Interviewer: What chemical problem does this site pose?

Designer: The target is KhpA, a bacterial RNA-binding protein. The site mixes nonpolar side chains and exposed backbone with both acidic and basic groups, so an antibody Fv has to cover greasy surface without stranding polar atoms. Every structure and binding effect here is a prediction from computer models of the interface, and none is measured.

Interviewer: The target sequence is: MVTMEEELIAYIARALVDRPGEVTVTKSPGEGLEILQLRVASEDVGKVIGKHGRIARALRTLLSASAHASQTRYALEIID

The starting heavy and light chains are: VH: QVQLKQSGPGLVQPSQSLSITCTVSGFSLTNYQVHWVRQSPGKGLEWLGVIWGRGTKFYNTPFTSRLSINKDNSKSQVFFKMNSLQSNDTAIYYCARFSYYQPNDPDYWGQGTLVTVSA VL: DILLTQSPVILSVSPGERVSFSCRASQSIFNHLHWYQQRTNGSPRLLIKYASYLVSGIPSRFSGSGSGTDFTLSINSVESEDIADYYCQQNFQGLITFGAGTKLELK

How do we tell their residues apart?

Designer: Numbering is sequential along each chain. Antibody residues are marked heavy or light, and all others belong to the target. Each mutant is compared with the baseline, the best design up to that point.

Interviewer: Which direction does predicted affinity move with light Y53D?

Designer: Sharply downward, so the baseline stands. In CDR-L2, the tyrosine lies against L33 and hydrogen-bonds to the backbone of G32. Aspartate still touches L33 and makes a salt bridge with R73, but loses that hydrogen bond. I infer that the bridge cannot repay the cost of putting a charge beside a nonpolar side chain.

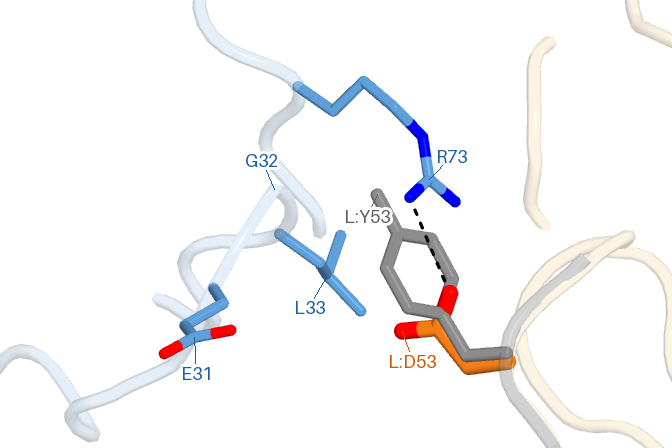
Light Y53D near target E31, G32, L33 and R73, with the old side chain gray, the new one orange and target residues blue. In every panel, a dashed line is a polar contact in that particular model; the discussion ignores those that don't recur across predictions.

Interviewer: Does heavy W52K favour binding or disfavour it?

Designer: Disfavours it, the prediction says, and we drop it. This CDR-H2 tryptophan covers V45, I49, I78, I79 and D80. Lysine meets D80 and hydrogen-bonds to the I78 backbone, but abandons the nonpolar contacts. A thin, charged side chain is probably poor cover for this patch.

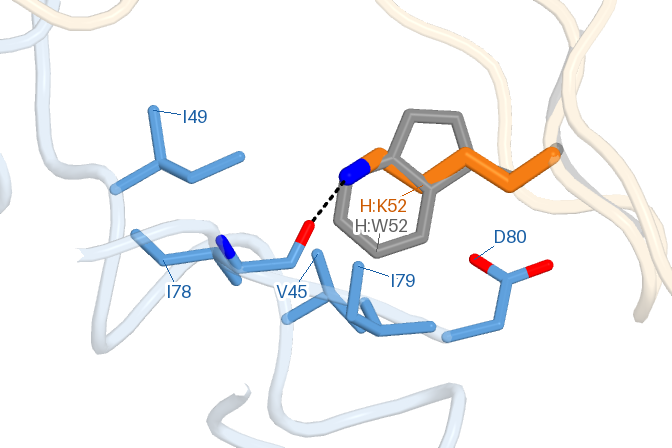
Heavy W52K with target V45, I49, I78, I79 and D80.

Interviewer: Is the predicted effect of heavy W52F positive, negative, or null?

Designer: Positive, and it becomes the baseline. Phenylalanine keeps V45, I79 and D80 while releasing I49 and I78. Across the interface, light F92 gains T61 and light Q93 bonds to the H52 backbone, though light N31 and light H32 lose hydrogen bonds to Y74 and R60. The smaller ring may let the whole Fv settle differently.

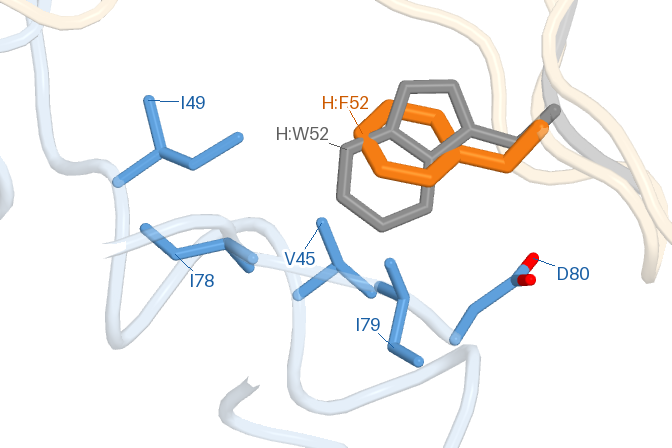
Heavy W52F with target V45, I49, I78, I79 and D80.

Interviewer: Where does light Q93L take the modelled affinity?

Designer: Downward, so glutamine stays. From CDR-L3, it rests against G53 and R57 and hydrogen-bonds to R57 and the H52 backbone. Leucine retains only the packing with R57. Light H32 recovers its bond to R60, while light F92 loses T61. This spot seems to need a polar tip, which leucine lacks.

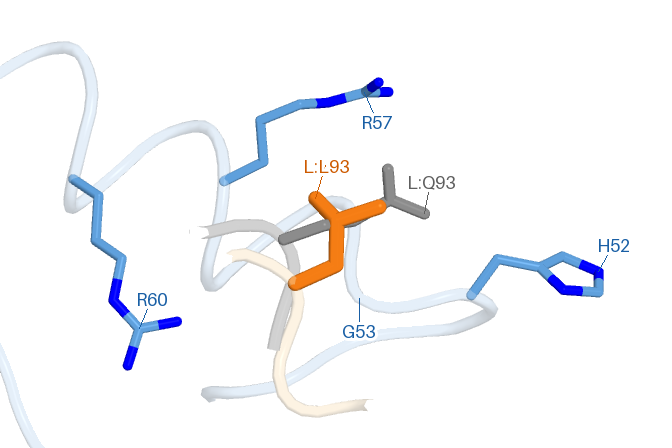
Light Q93L with target H52, G53, R57 and R60.

Interviewer: Is light H32Y expected to favour binding or disfavour it?

Designer: To favour it, and we carry it forward. The CDR-L1 histidine sits against R60 and A75. Tyrosine keeps both and reaches the backbone of L76 with a hydrogen bond. Either that bond or the larger ring's fit beside the arginine could account for the gain.

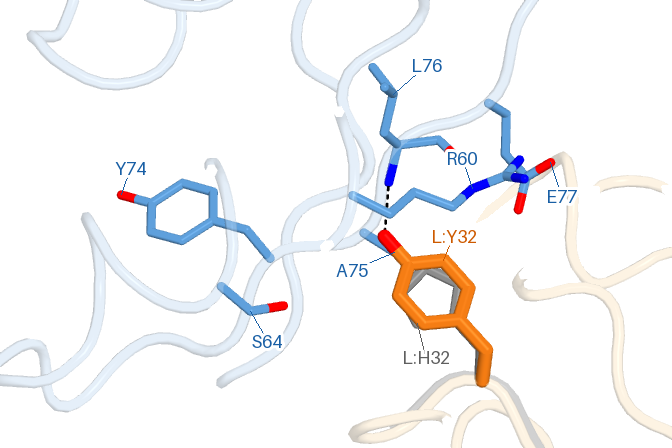
Light H32Y with target R60, S64, Y74, A75, L76 and E77.

Interviewer: Is heavy F52Y positive, negative, or null for computed affinity?

Designer: Essentially null, so phenylalanine remains. Tyrosine covers the same V45, I79 and D80, and its hydroxyl finds no target partner. Heavy G55 and heavy T56 lose backbone bonds to D80, and light Q93 loses its bond to H52. The contacts don't explain why those losses cost so little.

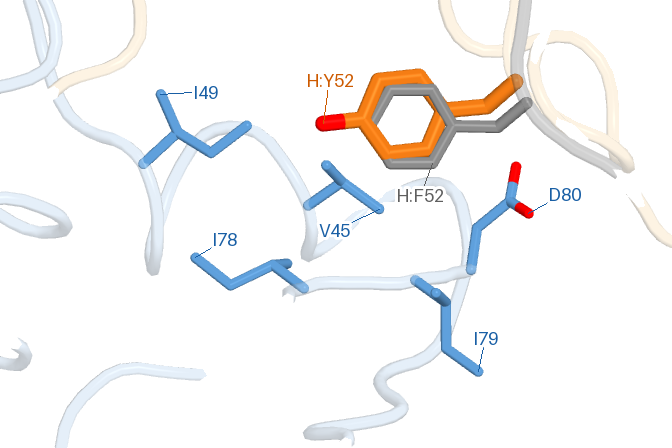
Heavy F52Y with target V45, I49, I78, I79 and D80.

Interviewer: Which way does predicted affinity go with heavy F58Y and light Y32F together?

Designer: Nowhere much, and neither is kept. In CDR-H2, heavy Y58 holds I49, gives up V45 and G46, and bonds to the backbones of G50 and G53. Light F32 keeps R60 and A75 but loses the L76 bond, while light N31 picks up R73. Adding one hydroxyl may offset removing the other, or neither may matter much.

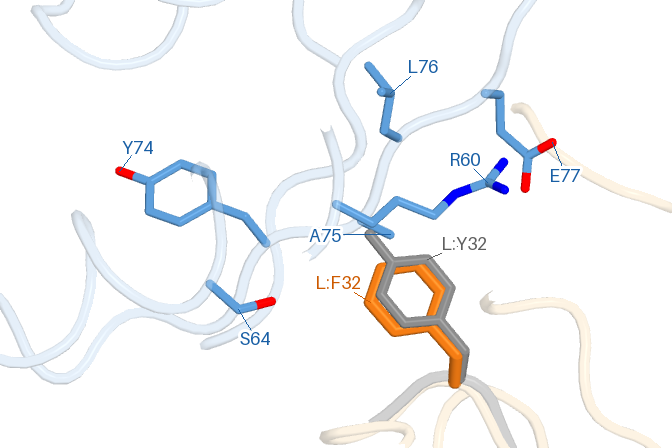
Light Y32F with target R60, S64, Y74, A75, L76 and E77.

Interviewer: Does pairing heavy Q33E with heavy F52V favour binding or disfavour it?

Designer: Strongly disfavours it in the model, so both are discarded. The CDR-H1 glutamine hydrogen-bonds to the I78 backbone, whereas glutamate, which cannot donate to a carbonyl, finds no lasting contact. Valine touches D80 but loses V45 and I79. Heavy G55 and heavy T56 also lose their backbone bonds to D80. Either swap could do the damage.

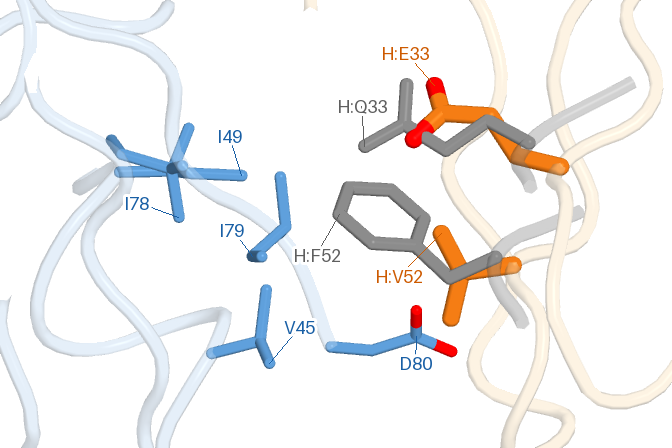
Heavy F52V and heavy Q33E with target V45, I49, I78, I79 and D80.

Interviewer: Is the expected effect of light F30G positive, negative, or null?

Designer: About null, leaving the baseline as it is. This CDR-L1 phenylalanine leans on T61 and S64 in the target's helix, and glycine makes no persistent contact. A ring resting on small polar side chains apparently contributes little.

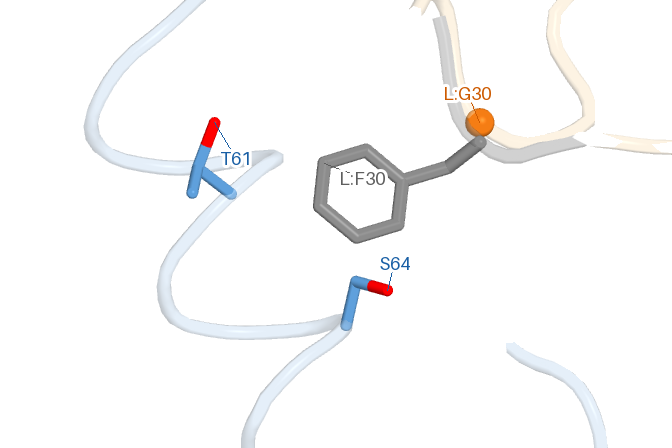
Light F30G with target T61 and S64.

Interviewer: How does modelled affinity move with light Q27T plus light Y53V?

Designer: It stays roughly put, and we keep neither. In CDR-L1, threonine preserves the glutamine's hydrogen bond to R57. Valine maintains contact with L33 but loses G32, hydrogen bond included. Although this is a paired change, it suggests that the aspartate's trouble at light 53 is its charge more than the missing bond.

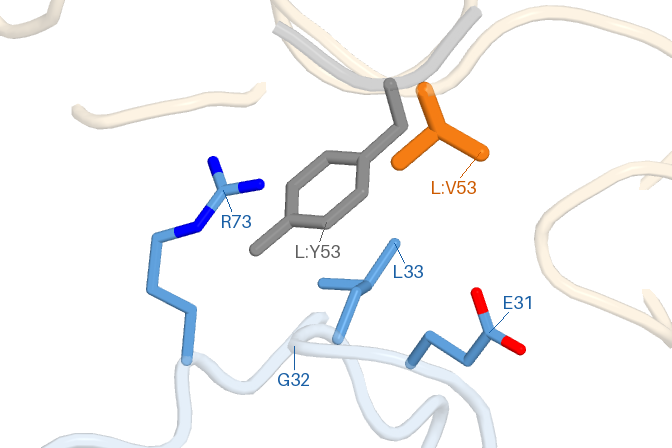
Light Y53V with target E31, G32, L33 and R73.

Interviewer: Are heavy T56A and heavy Y101L together predicted to favour binding or disfavour it?

Designer: To favour it, and both join the baseline. In CDR-H2, alanine loses threonine's side-chain bond to D80, keeps the backbone bond and the packing with V45 and D80, and adds S42. Heavy R54 also gains a backbone bond to S42.

In CDR-H3, the tyrosine touches E77 and bonds through its backbone to Q37. Leucine instead lies against Q37, its backbone bonding to S28. Light Q93 loses its bond to R57. Smaller side chains may let both loops sit closer, but neither swap can take the credit alone.

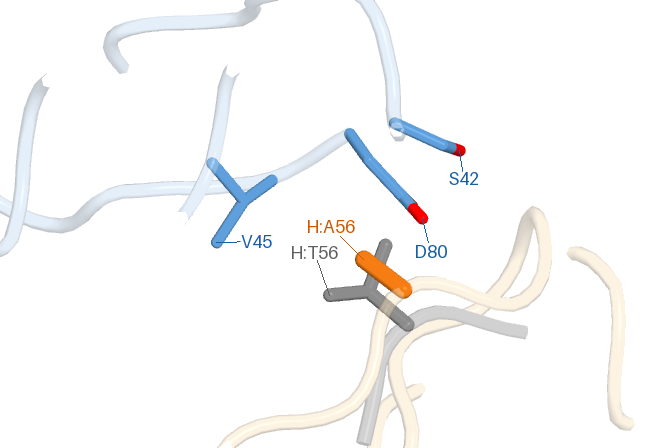
Heavy T56A with target S42, V45 and D80.

Interviewer: Is heavy A56L positive, negative, or null for predicted affinity?

Designer: Strongly negative, so alanine stays. Leucine keeps V45 but loses S42 and D80, including the backbone bond. Heavy G55 lets go of D80 too, and heavy R54 loses R39 and its bond to S42. Heavy L101 gains I79 and a backbone bond to Q37, evidently too little to compensate. The extra bulk probably pries CDR-H2 away.

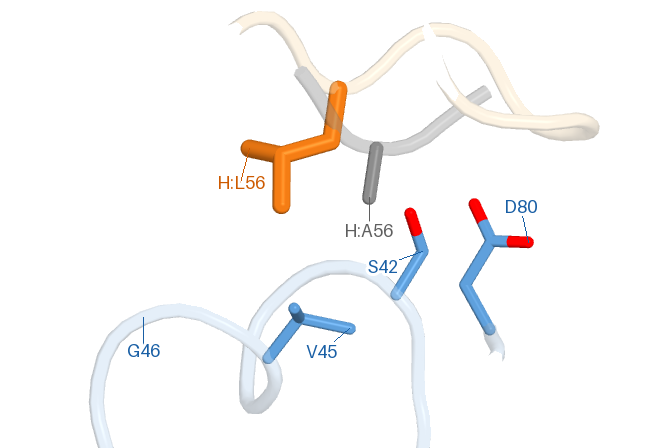
Heavy A56L with target S42, V45, G46 and D80.

Interviewer: Which direction does computed affinity take with heavy L101V?

Designer: Neither; it holds about level, and leucine remains. Valine preserves the backbone bond to S28 but no longer lies against Q37. That side-chain contact therefore looks dispensable.

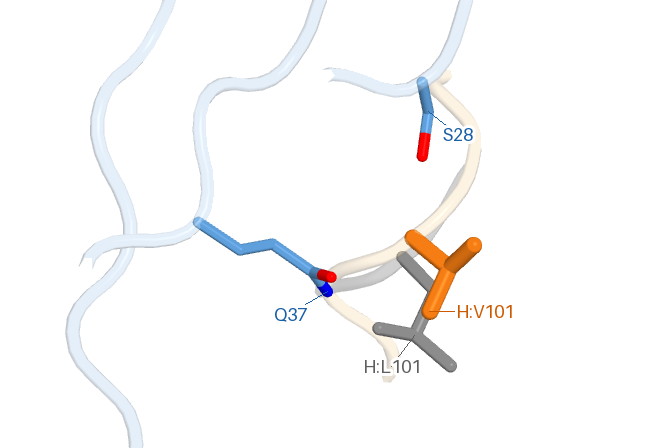
Heavy L101V with target S28 and Q37.

Interviewer: Does the model have heavy G55D favouring binding or disfavouring it?

Designer: Neither, it seems, so we retain glycine. Both residues bond to D80 through the CDR-H2 backbone, and light Q93 regains its bond to R57. The new carboxylate makes no target contact and may face solvent, which would explain why an acid is tolerated so near D80.

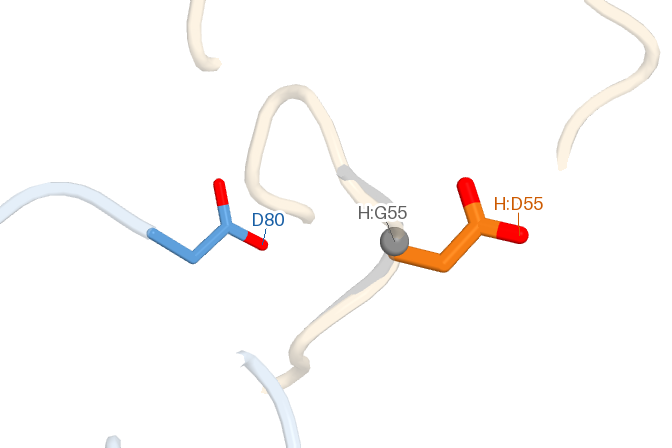
Heavy G55D with target D80.

Interviewer: Is the predicted effect of light F92Y positive, negative, or null?

Designer: Near null, and the baseline is unchanged. Either ring in CDR-L3 lies along R57 and R60, with a backbone bond to R60. Tyrosine trades packing with T61 for a hydrogen bond to it, and light Q93 bonds to R57 again. The trade looks even, perhaps because a hydroxyl must shed water to make its bond.

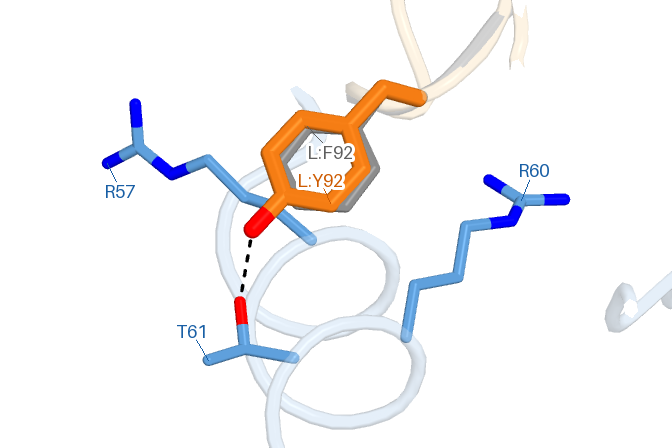
Light F92Y with target R57, R60 and T61.

Interviewer: Where does expected affinity go with heavy Q33K and heavy F58I?

Designer: It hardly shifts, so neither is adopted. Lysine, a donor like glutamine, keeps the bond to the I78 backbone and adds contact with I79. Isoleucine touches V45 in place of I49. Heavy Y100 exchanges E77 for a bond to Q37, light N91 loses its bond to E77, and heavy T61 leaves H52. Gains and losses may simply balance.

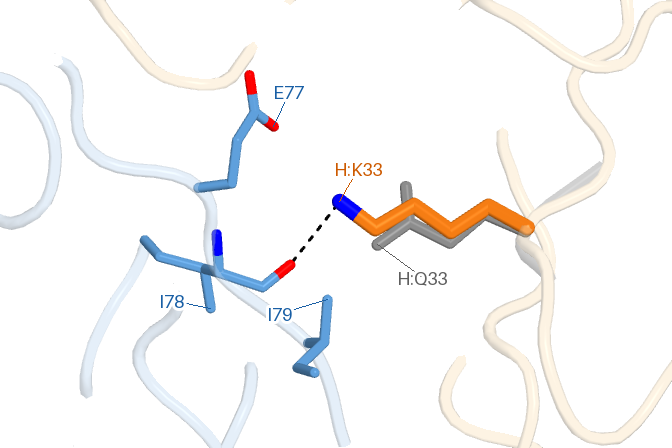
Heavy Q33K with target E77, I78 and I79.

Interviewer: Does heavy Y100F favour binding or disfavour it?

Designer: Neither, by the prediction, and tyrosine stays. Both rings rest against E77 from CDR-H3. The hydroxyl has no target partner in the baseline, so removing it presumably costs little.

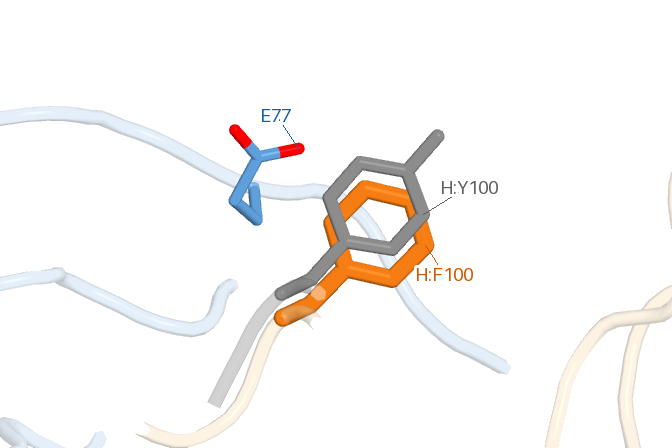
Heavy Y100F with target E77.

Interviewer: Which design is best overall?

Designer: The one carrying heavy W52F, heavy T56A, heavy Y101L and light H32Y. It is predicted to bind far better than the start, with a confidently modelled interface. Its sequences are: VH: QVQLKQSGPGLVQPSQSLSITCTVSGFSLTNYQVHWVRQSPGKGLEWLGVIFGRGAKFYNTPFTSRLSINKDNSKSQVFFKMNSLQSNDTAIYYCARFSYLQPNDPDYWGQGTLVTVSA VL: DILLTQSPVILSVSPGERVSFSCRASQSIFNYLHWYQQRTNGSPRLLIKYASYLVSGIPSRFSGSGSGTDFTLSINSVESEDIADYYCQQNFQGLITFGAGTKLELK

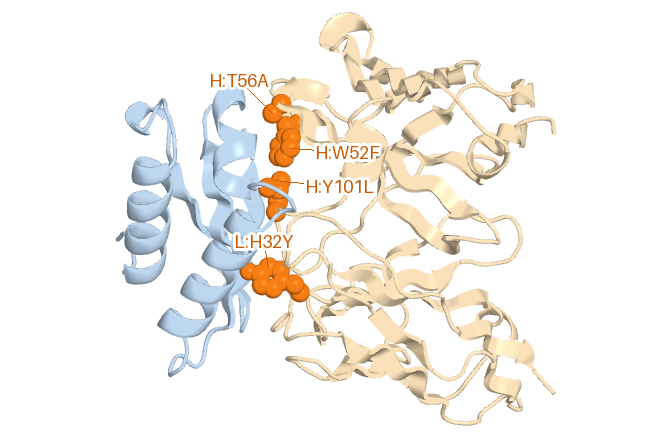
The whole final complex, with the target pale blue, the binder pale orange and side chains that differ from the start as orange spheres.

Interviewer: What does this target want from a binder?

Designer: The predictions favour a CDR-H2 that hugs D80 with its backbone, with a single aromatic ring at heavy 52 over V45 and I79 and a small residue at heavy 56. Heavy 33 appears to suit a hydrogen-bond donor for the I78 backbone, though it is only changed in pairs.

On the light chain, they favour tyrosine over histidine at 32, against R60 and A75, glutamine at 93 near H52 and R57, and an uncharged side chain at 53 beside L33. Light F92 lines R57 and R60, while light Y50 and light N91 bond to E77, although those two are never varied. Light 30 and heavy 55, 100 and 101 look more forgiving.

The swaps to avoid, by these predictions, are aspartate at light 53, lysine at heavy 52, leucine at heavy 56 or light 93, and glutamate at heavy 33 combined with valine at heavy 52. A new salt bridge or hydrogen bond is not in itself enough to improve predicted binding here.